# A minibinder and its variants against a bacterial DUF192 protein

The target is a DUF192 domain-containing protein from bacteria.

Target sequence: MYPPAVPPTVRLVNQRTGETVAARVSVADSFWSRFRGLMFRRPLEPGEGLWIQPCSSIHMLGMRFAIDAIFLDHDGRVLKVARGVRPWLGLAAARGARSVVELPAGSAAAIQPGNRLEAVPVP

Starting binder sequence: SPDERLLRRIARGLRRVARKTGSRRLAQALNILALLIEAAVDEGMLSAAATRAGVALYVLERGADHSDPEVRRLMRDAREAVRIGEAMQ

A model of the two together, with the target as the first chain:
């Protein structure tokens, strides 16, 4: 179940370790929020992120900072981690992915394929 | 499907415009978007492909030569894909 219409934040937790991967992840699940993504935005702050769904690939057009991208299947299982994806020409995809979490570069250092990530709603 | 045919036609058009432009930056953006549109269609993710067509429309509006009828037709196709993508949600 998705959060309410106001883009709520979720806390992203690695189920394998219990650790919080990012404390404030916005969900982009409408056509226009997915279109916008992080284009033309200032850099994400530590603990921020964007969870895009449905999504299986990313582009960095209009981006001004590098990111880490975590590709998830339908069940939240990590299929691929693309680290340090460069602004502008950076490109990444994962076959079978159904969503992507974008985080500040370096934030996915401890995340590996096979981990399961859970979104915990926050008020 | 008609939606798949439209999206693949957009991808082909993006590549043609990319070959014509003297702007390396524009050509790179259009080729990336064409690749992503086709990849999304191949995965059955038509809403995601339509979103990429929307990004392509934005890029064409700002960077392409609108006096070129091919560019205008491509933009019309991209607008249709956006409309279809909005309807999927």
């Amino acid at each position: 179940m998705y959060p309410p219409a106001v883009p709520p934040t979720v806390r992203l937790v690695n189920q394998r370790t219990g650790e919080t991967v990012a404390a404030r992840v916005s969900v982009a699940d409408s056509f226009w929020s997915r279109f916008r993504g992080l284009m033309f935005r200032r850099p994400l702050e530590p603990g921020e992120g964007l969870w895009i769904q449905p999504c299986s690939s990313i582009h960095m057009l209009g981006m001004r900072f590098a990111i880490d991208a975590i590709f998830l299947d339908h069940d939240g299982r990590v299929l691929k981690v693309a680290r340090g994806v460069r602004p502008w020409l950076g490109l990444a995809a994962a076959r079978g992915a159904r969503s992507v979490v974008e985080l500040p570069a370096g934030s996915a250092a401890a995340i590996q394929p096979g981990n399961r990530l859970e979104a915990v709603p926050v008020p | 499907s008609p939606d798949e045919r439209l999206l693949r036609r957009i991808a082909r058009g993006l590549r043609r415009v990319a070959r014509k432009t003297g702007s390396r930056r524009l050509a790179q953006a259009l080729n990336i978007l064409a690749l992503l549109i086709e990849a999304a269609v191949d995965e059955g993710m038509l809403s995601a492909a339509a979103t990429r067509a929307g990004v392509a429309l934005y890029v064409l509006e700002r960077g392409a030569d609108h006096s070129d009828p091919e560019v205008r037709r491509l933009m019309r196709d991209a607008r249709e894909a956006v409309r279809i993508g909005e309807a999927m949600q």

All structures here are computed rather than measured, so every effect on binding is a prediction.

## Round 1: Glu43Thr

The starting design is the first reference. Its Glu43, in helix 2, lies against the target's Arg95, forms a salt bridge with it and hydrogen-bonds to the backbone of Gly96. Glu43Thr in the binder is predicted to weaken binding, and the reference stands.

The model cannot place this variant reliably, so its contacts are unknown. Threonine is short and neutral, and probably supplies neither the reach nor the charge that glutamate uses here.

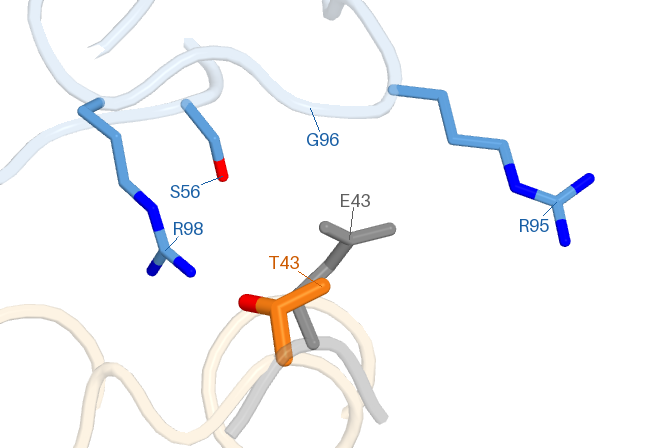
Glu43Thr, with the old side chain in gray, the new one in orange and the target's Ser56, Arg95, Gly96 and Arg98 in blue. Here and below, any dashes link polar atoms that lie close in one sampled model; the text counts only contacts that most of the models share.

## Round 2: Arg52Lys

Arg52, in binder helix 3, hydrogen-bonds to the backbone of the target's Ser57 and rests against His59. The Arg52Lys mutant is expected to bind more avidly than the reference, and takes its place.

Lysine keeps both interactions and the positive charge. Elsewhere, binder Glu43 gains a salt bridge to target Arg98 and binder Gln89 meets target Phe31, while binder Leu36 leaves target Leu91. The local contacts do not explain the gain, though the slimmer side chain may let the binder settle differently.

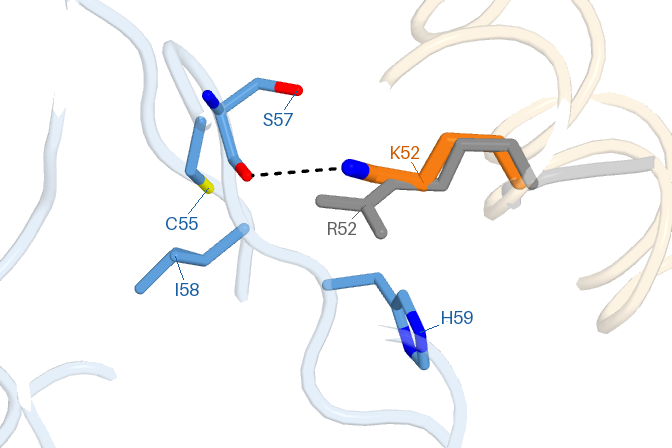
Arg52Lys beside the target's Cys55, Ser57, Ile58 and His59.

## Round 3: Met45Asn

Met45, in a binder loop, lies across the target's Pro54, Cys55, Ser56 and Arg98. The prediction flags Met45Asn for a possible large loss of affinity, and methionine stays.

No dependable bound arrangement emerges. Methionine's flexible, nonpolar chain can mould itself to an uneven surface, which the shorter, polar asparagine probably cannot cover.

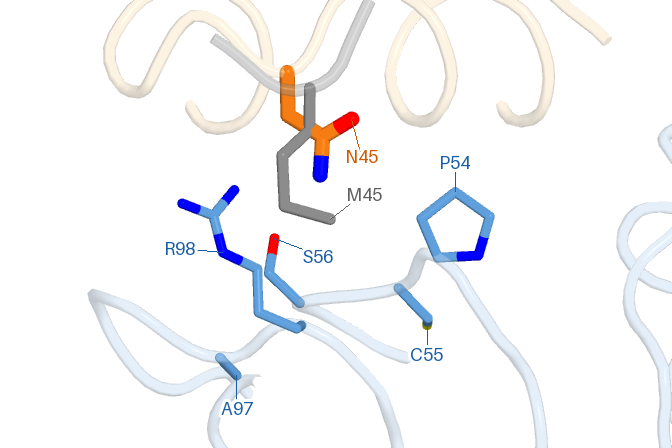
Met45Asn with the target's Pro54, Cys55, Ser56 and Arg98.

## Round 4: Tyr58His

Tyr58, in binder helix 3, leans on the target's Phe40. In the model, the Tyr58His variant looks like a worse binder than the reference and is set aside.

Histidine touches both Phe35 and Phe40 of the target, so lost contact is not the explanation. Its smaller, more polar ring may be a poorer partner for phenylalanines.

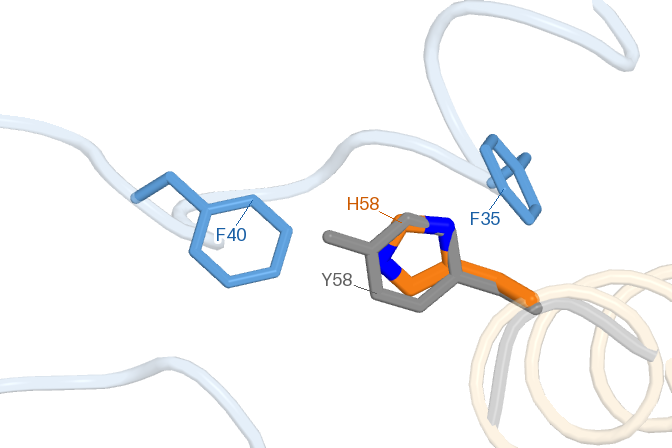
Tyr58His near the target's Phe35 and Phe40.

## Round 5: Ile32Tyr

Ile32, in binder helix 2, nestles against the target's Leu89 and Leu91. If the binder takes on Ile32Tyr, its engagement is predicted to be severely impaired, so isoleucine remains.

The variant's position on the target is uncertain. A compact aliphatic group suits these leucines, whereas a long, rigid ring with a hydroxyl tip may not fit.

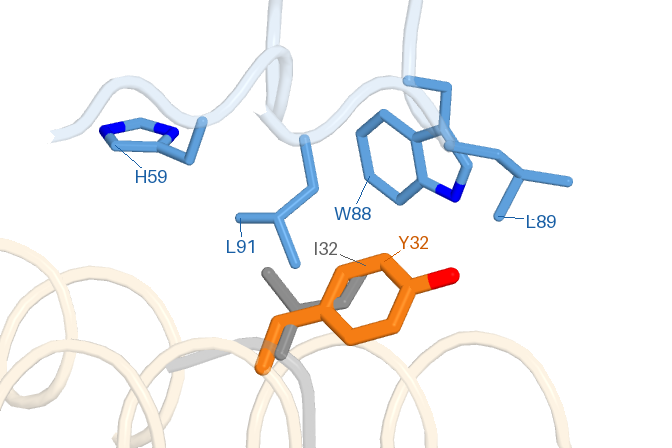
Ile32Tyr among the target's His59, Trp88, Leu89 and Leu91.

## Round 6: Ser47Tyr

Ser47, in binder helix 3, hydrogen-bonds to the target's Arg34. All told, the Ser47Tyr variant is computed to bind more weakly and is not kept.

Tyrosine retains that bond, adds one to the backbone of target Phe31, and lies against Phe31, Arg34 and Pro54. Helix 2 also gains some packing. However, binder Thr51 trades target Arg34 and Phe35 for Phe31, and binder Lys52 loses its bond to target Ser57. The ring seems to win its contacts by displacing its own helix.

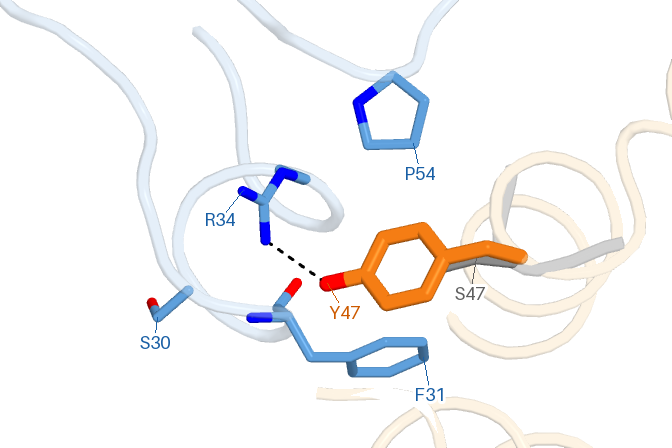
Ser47Tyr with the target's Ser30, Phe31, Arg34 and Pro54.

## Round 7: Ala48Tyr

The neighbouring binder residue, Ala48, only grazes the target's Pro54. Ala48Tyr in the binder is predicted to weaken binding, and the reference is unchanged.

Tyrosine reaches the target's Arg34 and Cys55 and hydrogen-bonds to the Ser57 backbone, while binder Lys52 loses its own bond there. Despite added packing elsewhere, bulk at this spot appears to disturb a better arrangement.

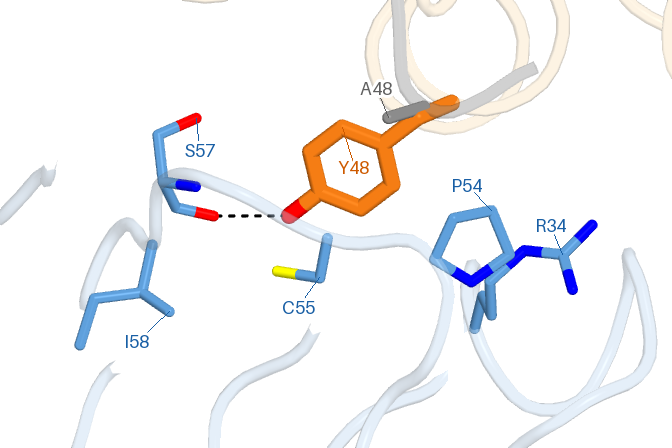
Ala48Tyr beside the target's Arg34, Pro54, Cys55 and Ser57.

## Round 8: Lys52Asp

Binder Lys52 bonds to the target's Ser57 backbone and lies along His59. The Lys52Asp mutant is expected to bind less avidly than the reference, so lysine is retained.

Aspartate makes only glancing contact with the target's Leu38, Ser57 and His59, although binder Val55 and Tyr58 pick up target Met39. Arginine and lysine are both long hydrogen-bond donors. Aspartate is short and, when charged, cannot donate, which probably accounts for the loss.

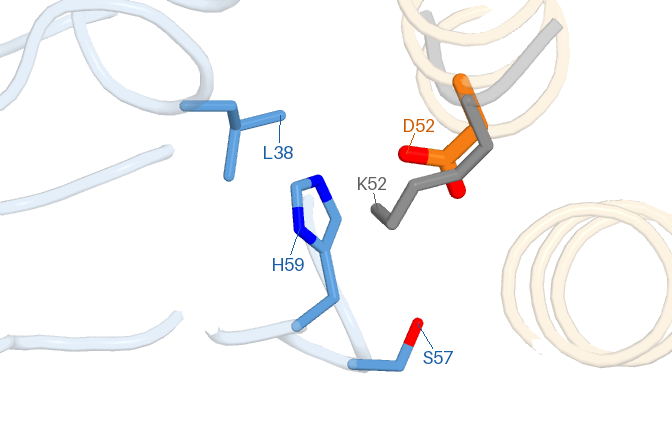
Lys52Asp near the target's Leu38, Ser57 and His59.

## Round 9: Ile32Trp

This edit returns to binder Ile32, the partner of target Leu89 and Leu91. Ile32Trp is flagged for a large predicted loss of affinity and is dropped.

As with tyrosine, the model finds no trustworthy placement. Tryptophan is amply hydrophobic, so the two results together point to size and shape as the likely constraint.

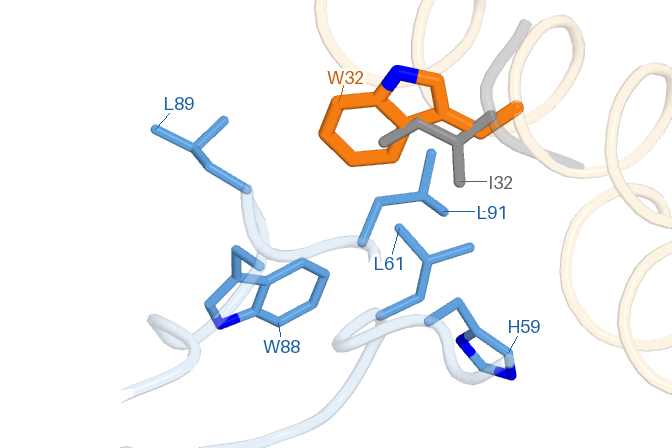
Ile32Trp among the target's His59, Leu61, Trp88, Leu89 and Leu91.

## Round 10: Ala29Ile

Ala29, in binder helix 2, sits against the target's Leu61. The modelled Ala29Ile variant looks like a worse binder than the reference, and alanine stays.

Isoleucine still meets Leu61, and binder Leu36 regains target Leu91. But binder Arg25 parts from target Trp88, and binder Gln28 and Ile32 both leave target Leu89. The larger side chain may act as a wedge under this stretch of helix.

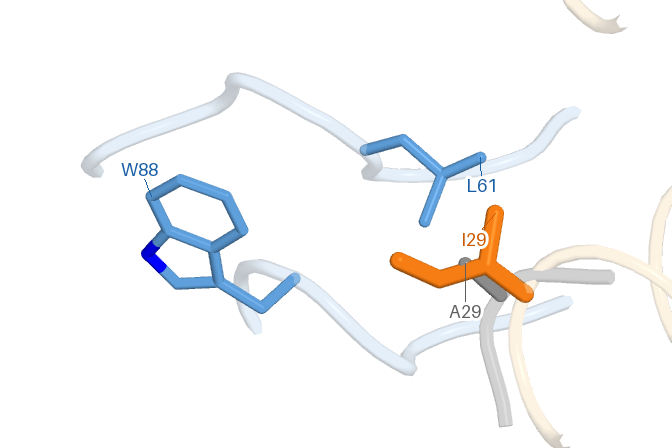
Ala29Ile with the target's Leu61 and Trp88.

## Round 11: Val55Met

Val55, in binder helix 3, contacts the target's Phe35 and His59. If the binder takes on Val55Met, its predicted engagement is roughly preserved, and the reference keeps valine.

Methionine holds both contacts and extends to the target's Met39 and Leu61. The cost of ordering a flexible chain may cancel the benefit of burying more surface.

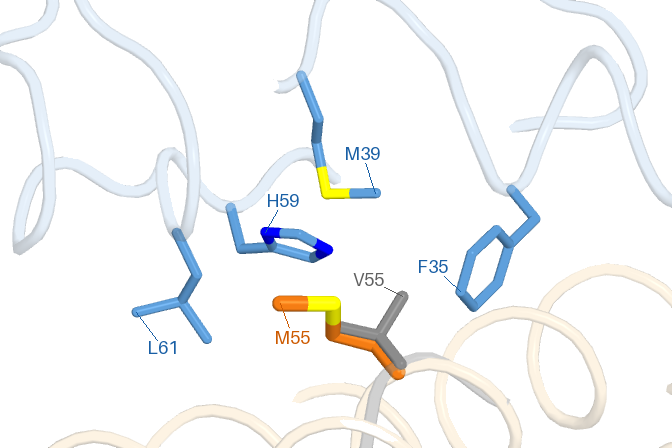
Val55Met among the target's Phe35, Met39, His59 and Leu61.

## Round 12: Gln28Phe

Gln28, in binder helix 2, rests on the target's Leu89. All told, the Gln28Phe variant is computed to bind about as well as the reference and is not adopted.

The ring touches target Leu61 as well as Leu89. Binder Leu36 gains target Leu91, but binder Ile32 loses Leu89, suggesting that packing is merely redistributed.

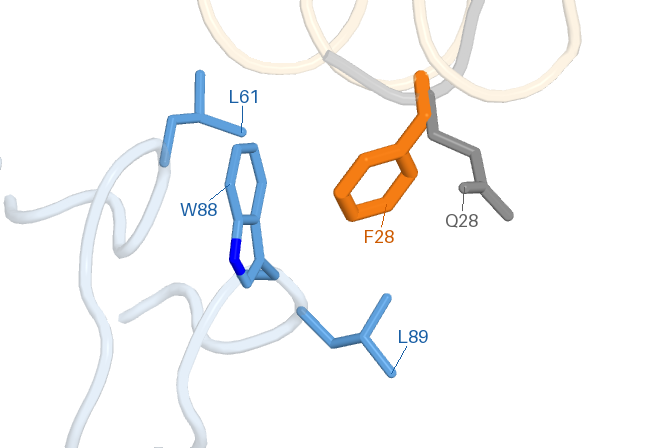
Gln28Phe beside the target's Leu61, Trp88 and Leu89.

## Round 13: Glu43Phe

In the current reference, Glu43 lies against target Arg95, bonds to the Gly96 backbone and forms a salt bridge with Arg98. Glu43Phe in the binder is predicted to weaken binding greatly and is discarded.

The complex is too uncertain for contacts to be read. Phenylalanine can neither pair with a charge nor replace the hydrogen bond, and its bulk may add to the penalty.

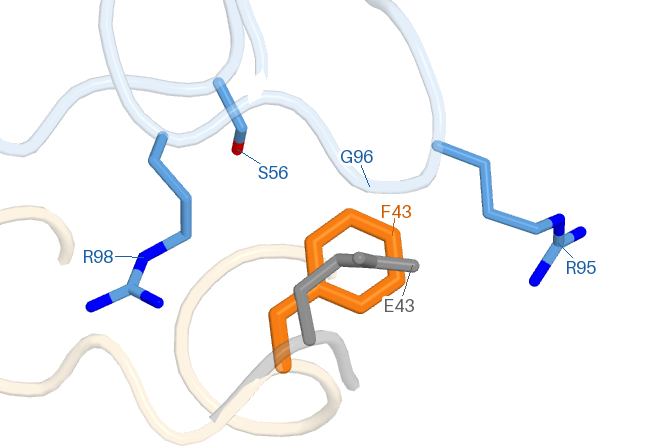
Glu43Phe with the target's Ser56, Arg95, Gly96 and Arg98.

## Round 14: Glu43His

Histidine now replaces the same binder glutamate, which engages target Arg95, Gly96 and Arg98. The Glu43His mutant is expected to bind far less avidly than the reference, so glutamate remains.

Again no reliable arrangement results. Histidine can form hydrogen bonds, but polarity alone seems no substitute for a negative charge on a flexible chain.

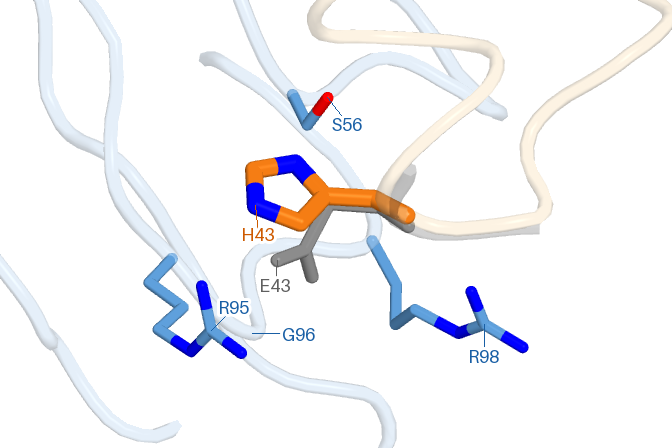
Glu43His near the target's Ser56, Arg95, Gly96 and Arg98.

## Round 15: Ala40Glu

Ala40, in binder helix 2, has no consistent contact with the target. The prediction flags Ala40Glu for a possible large gain in affinity, and the edit joins Arg52Lys in the reference.

Glutamate hydrogen-bonds to the backbone of target Ser56 and Ser57 and to the Ser57 side chain, while also resting against that residue. Binder Leu33 gains target His59, and binder Leu36 gains Ser57. The carboxylate probably spans a gap that alanine could not, accepting hydrogen bonds that help seat the helix.

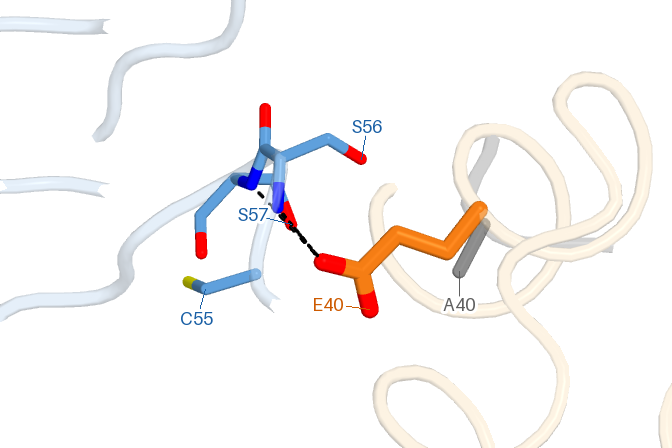
Ala40Glu beside the target's Cys55, Ser56 and Ser57.

## Round 16: Gly54Trp

Gly54, in binder helix 3, just brushes the target's Phe35. In the model, the Gly54Trp variant looks like a worse binder than the reference and goes no further.

Tryptophan meets the target's Phe31, Trp32 and Phe35, and some contacts form elsewhere. Yet binder Val82 and Glu86 lose their packing with target Trp32, as does binder Lys52 with target His59. The indole may crowd helix 4 off a surface it already covers.

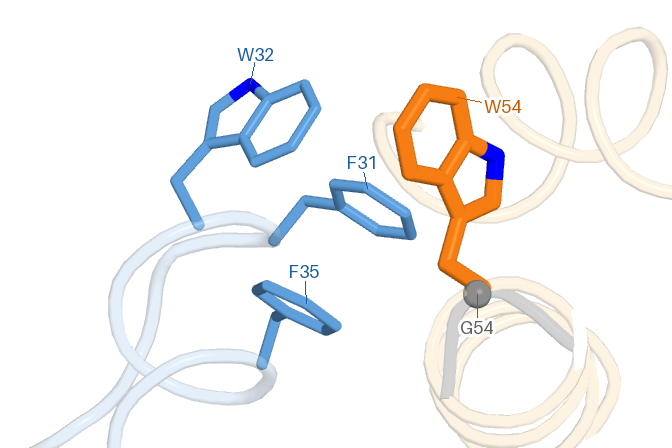
Gly54Trp among the target's Phe31, Trp32 and Phe35.

## Round 17: Thr51Val

Thr51, in binder helix 3, lies against the target's Arg34 and Phe35. If the binder takes on Thr51Val, its engagement is predicted to be enhanced, and this variant becomes the reference.

Valine keeps those contacts and adds target Phe31, while binder Glu40 gains a bond to the side chain of target Ser56. Exchanging a hydroxyl for a methyl group changes the shape little, and probably suits the aromatic surroundings better.

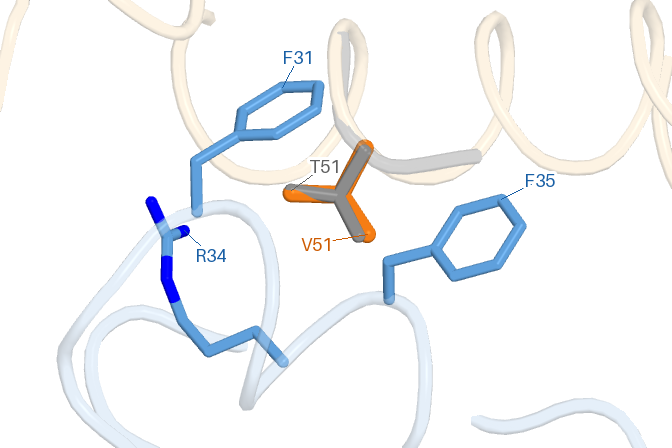
Thr51Val with the target's Phe31, Arg34 and Phe35.

## Round 18: Glu43Leu

Binder Glu43 now lies along target Arg95, pairs with its charge and bonds to the Gly96 backbone. All told, the Glu43Leu variant is computed to bind more weakly, and the reference holds.

Leucine keeps only the packing against Arg95. Binder Leu36 also leaves target Ser57, and binder Glu40 loses its bond to the target's Ser56 backbone. Glutamate's polar interactions may therefore steady neighbouring contacts as well.

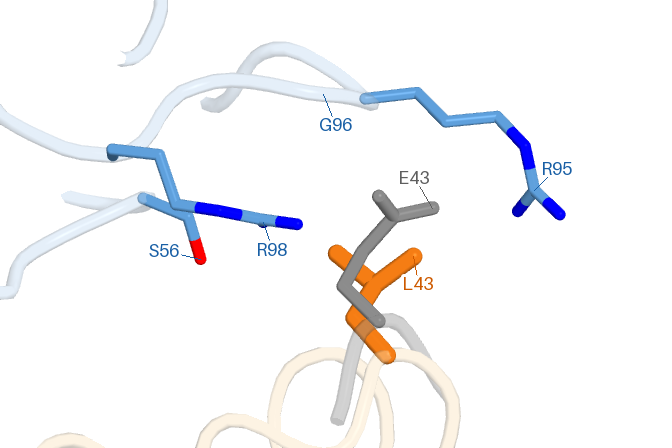
Glu43Leu beside the target's Ser56, Arg95, Gly96 and Arg98.

## Round 19: Gln28Met

Binder Gln28 still rests on the target's Leu89. Gln28Met in the binder is predicted to leave binding essentially as it is, and glutamine is kept.

Methionine makes the same contact, while binder Gln89 loses its packing with target Phe31. Together with the phenylalanine result, this suggests a tolerant position where extra hydrophobicity earns little.

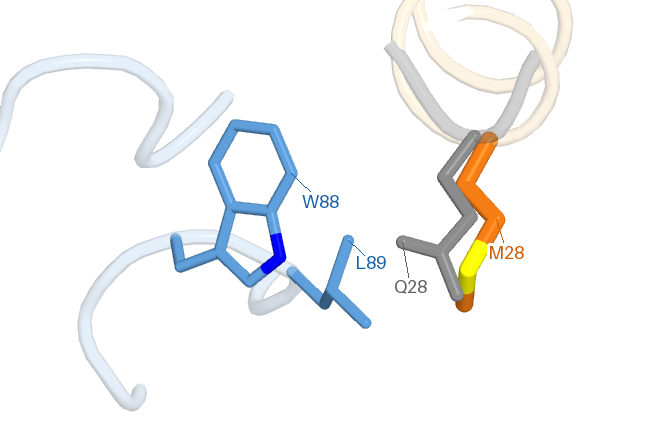
Gln28Met near the target's Trp88 and Leu89.

## The design with Ala40Glu, Thr51Val and Arg52Lys

The best design of the series carries these three edits. It is predicted to bind far better than the start, and its interface is modelled with confidence.

Final binder sequence: SPDERLLRRIARGLRRVARKTGSRRLAQALNILALLIEAEVDEGMLSAAAVKAGVALYVLERGADHSDPEVRRLMRDAREAVRIGEAMQ

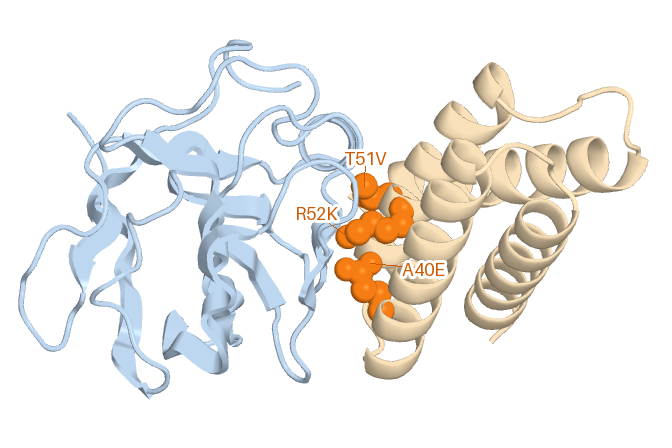
The whole final complex, with the target in pale blue, the binder in pale orange and the side chains from Ala40Glu, Thr51Val and Arg52Lys as orange spheres.

## What this target wants from a binder

The predictions favor polar side chains long enough to reach the target's backbone. Binder Glu40 accepts hydrogen bonds from target Ser56 and Ser57, and binder Lys52 donates one to Ser57, faring better than arginine or aspartate. Binder Glu43 engages target Gly96 and a nearby arginine, and outranks every replacement tried.

Around these anchors, they favor closely fitted nonpolar groups. The binder's small Ala29 and aliphatic Ile32 suit the target's Leu61, Leu89 and Leu91, and its flexible Met45 covers target Pro54 to Ser56. Binder Val51 and Tyr58 suit the target's phenylalanines better than threonine and histidine do. Binder Val82 and Glu86 also cover target Phe31 and Trp32, though no edit tests them directly. Binder positions 28 and 55 tolerate the alternatives tried without benefit.

The predictions disfavor removing the charge at binder position 43, placing short polar residues at 45 or 52, and adding bulk at 29, 32, 47, 48 or 54. A large side chain can make new contacts and still lower predicted affinity, apparently by unseating those its neighbours already make.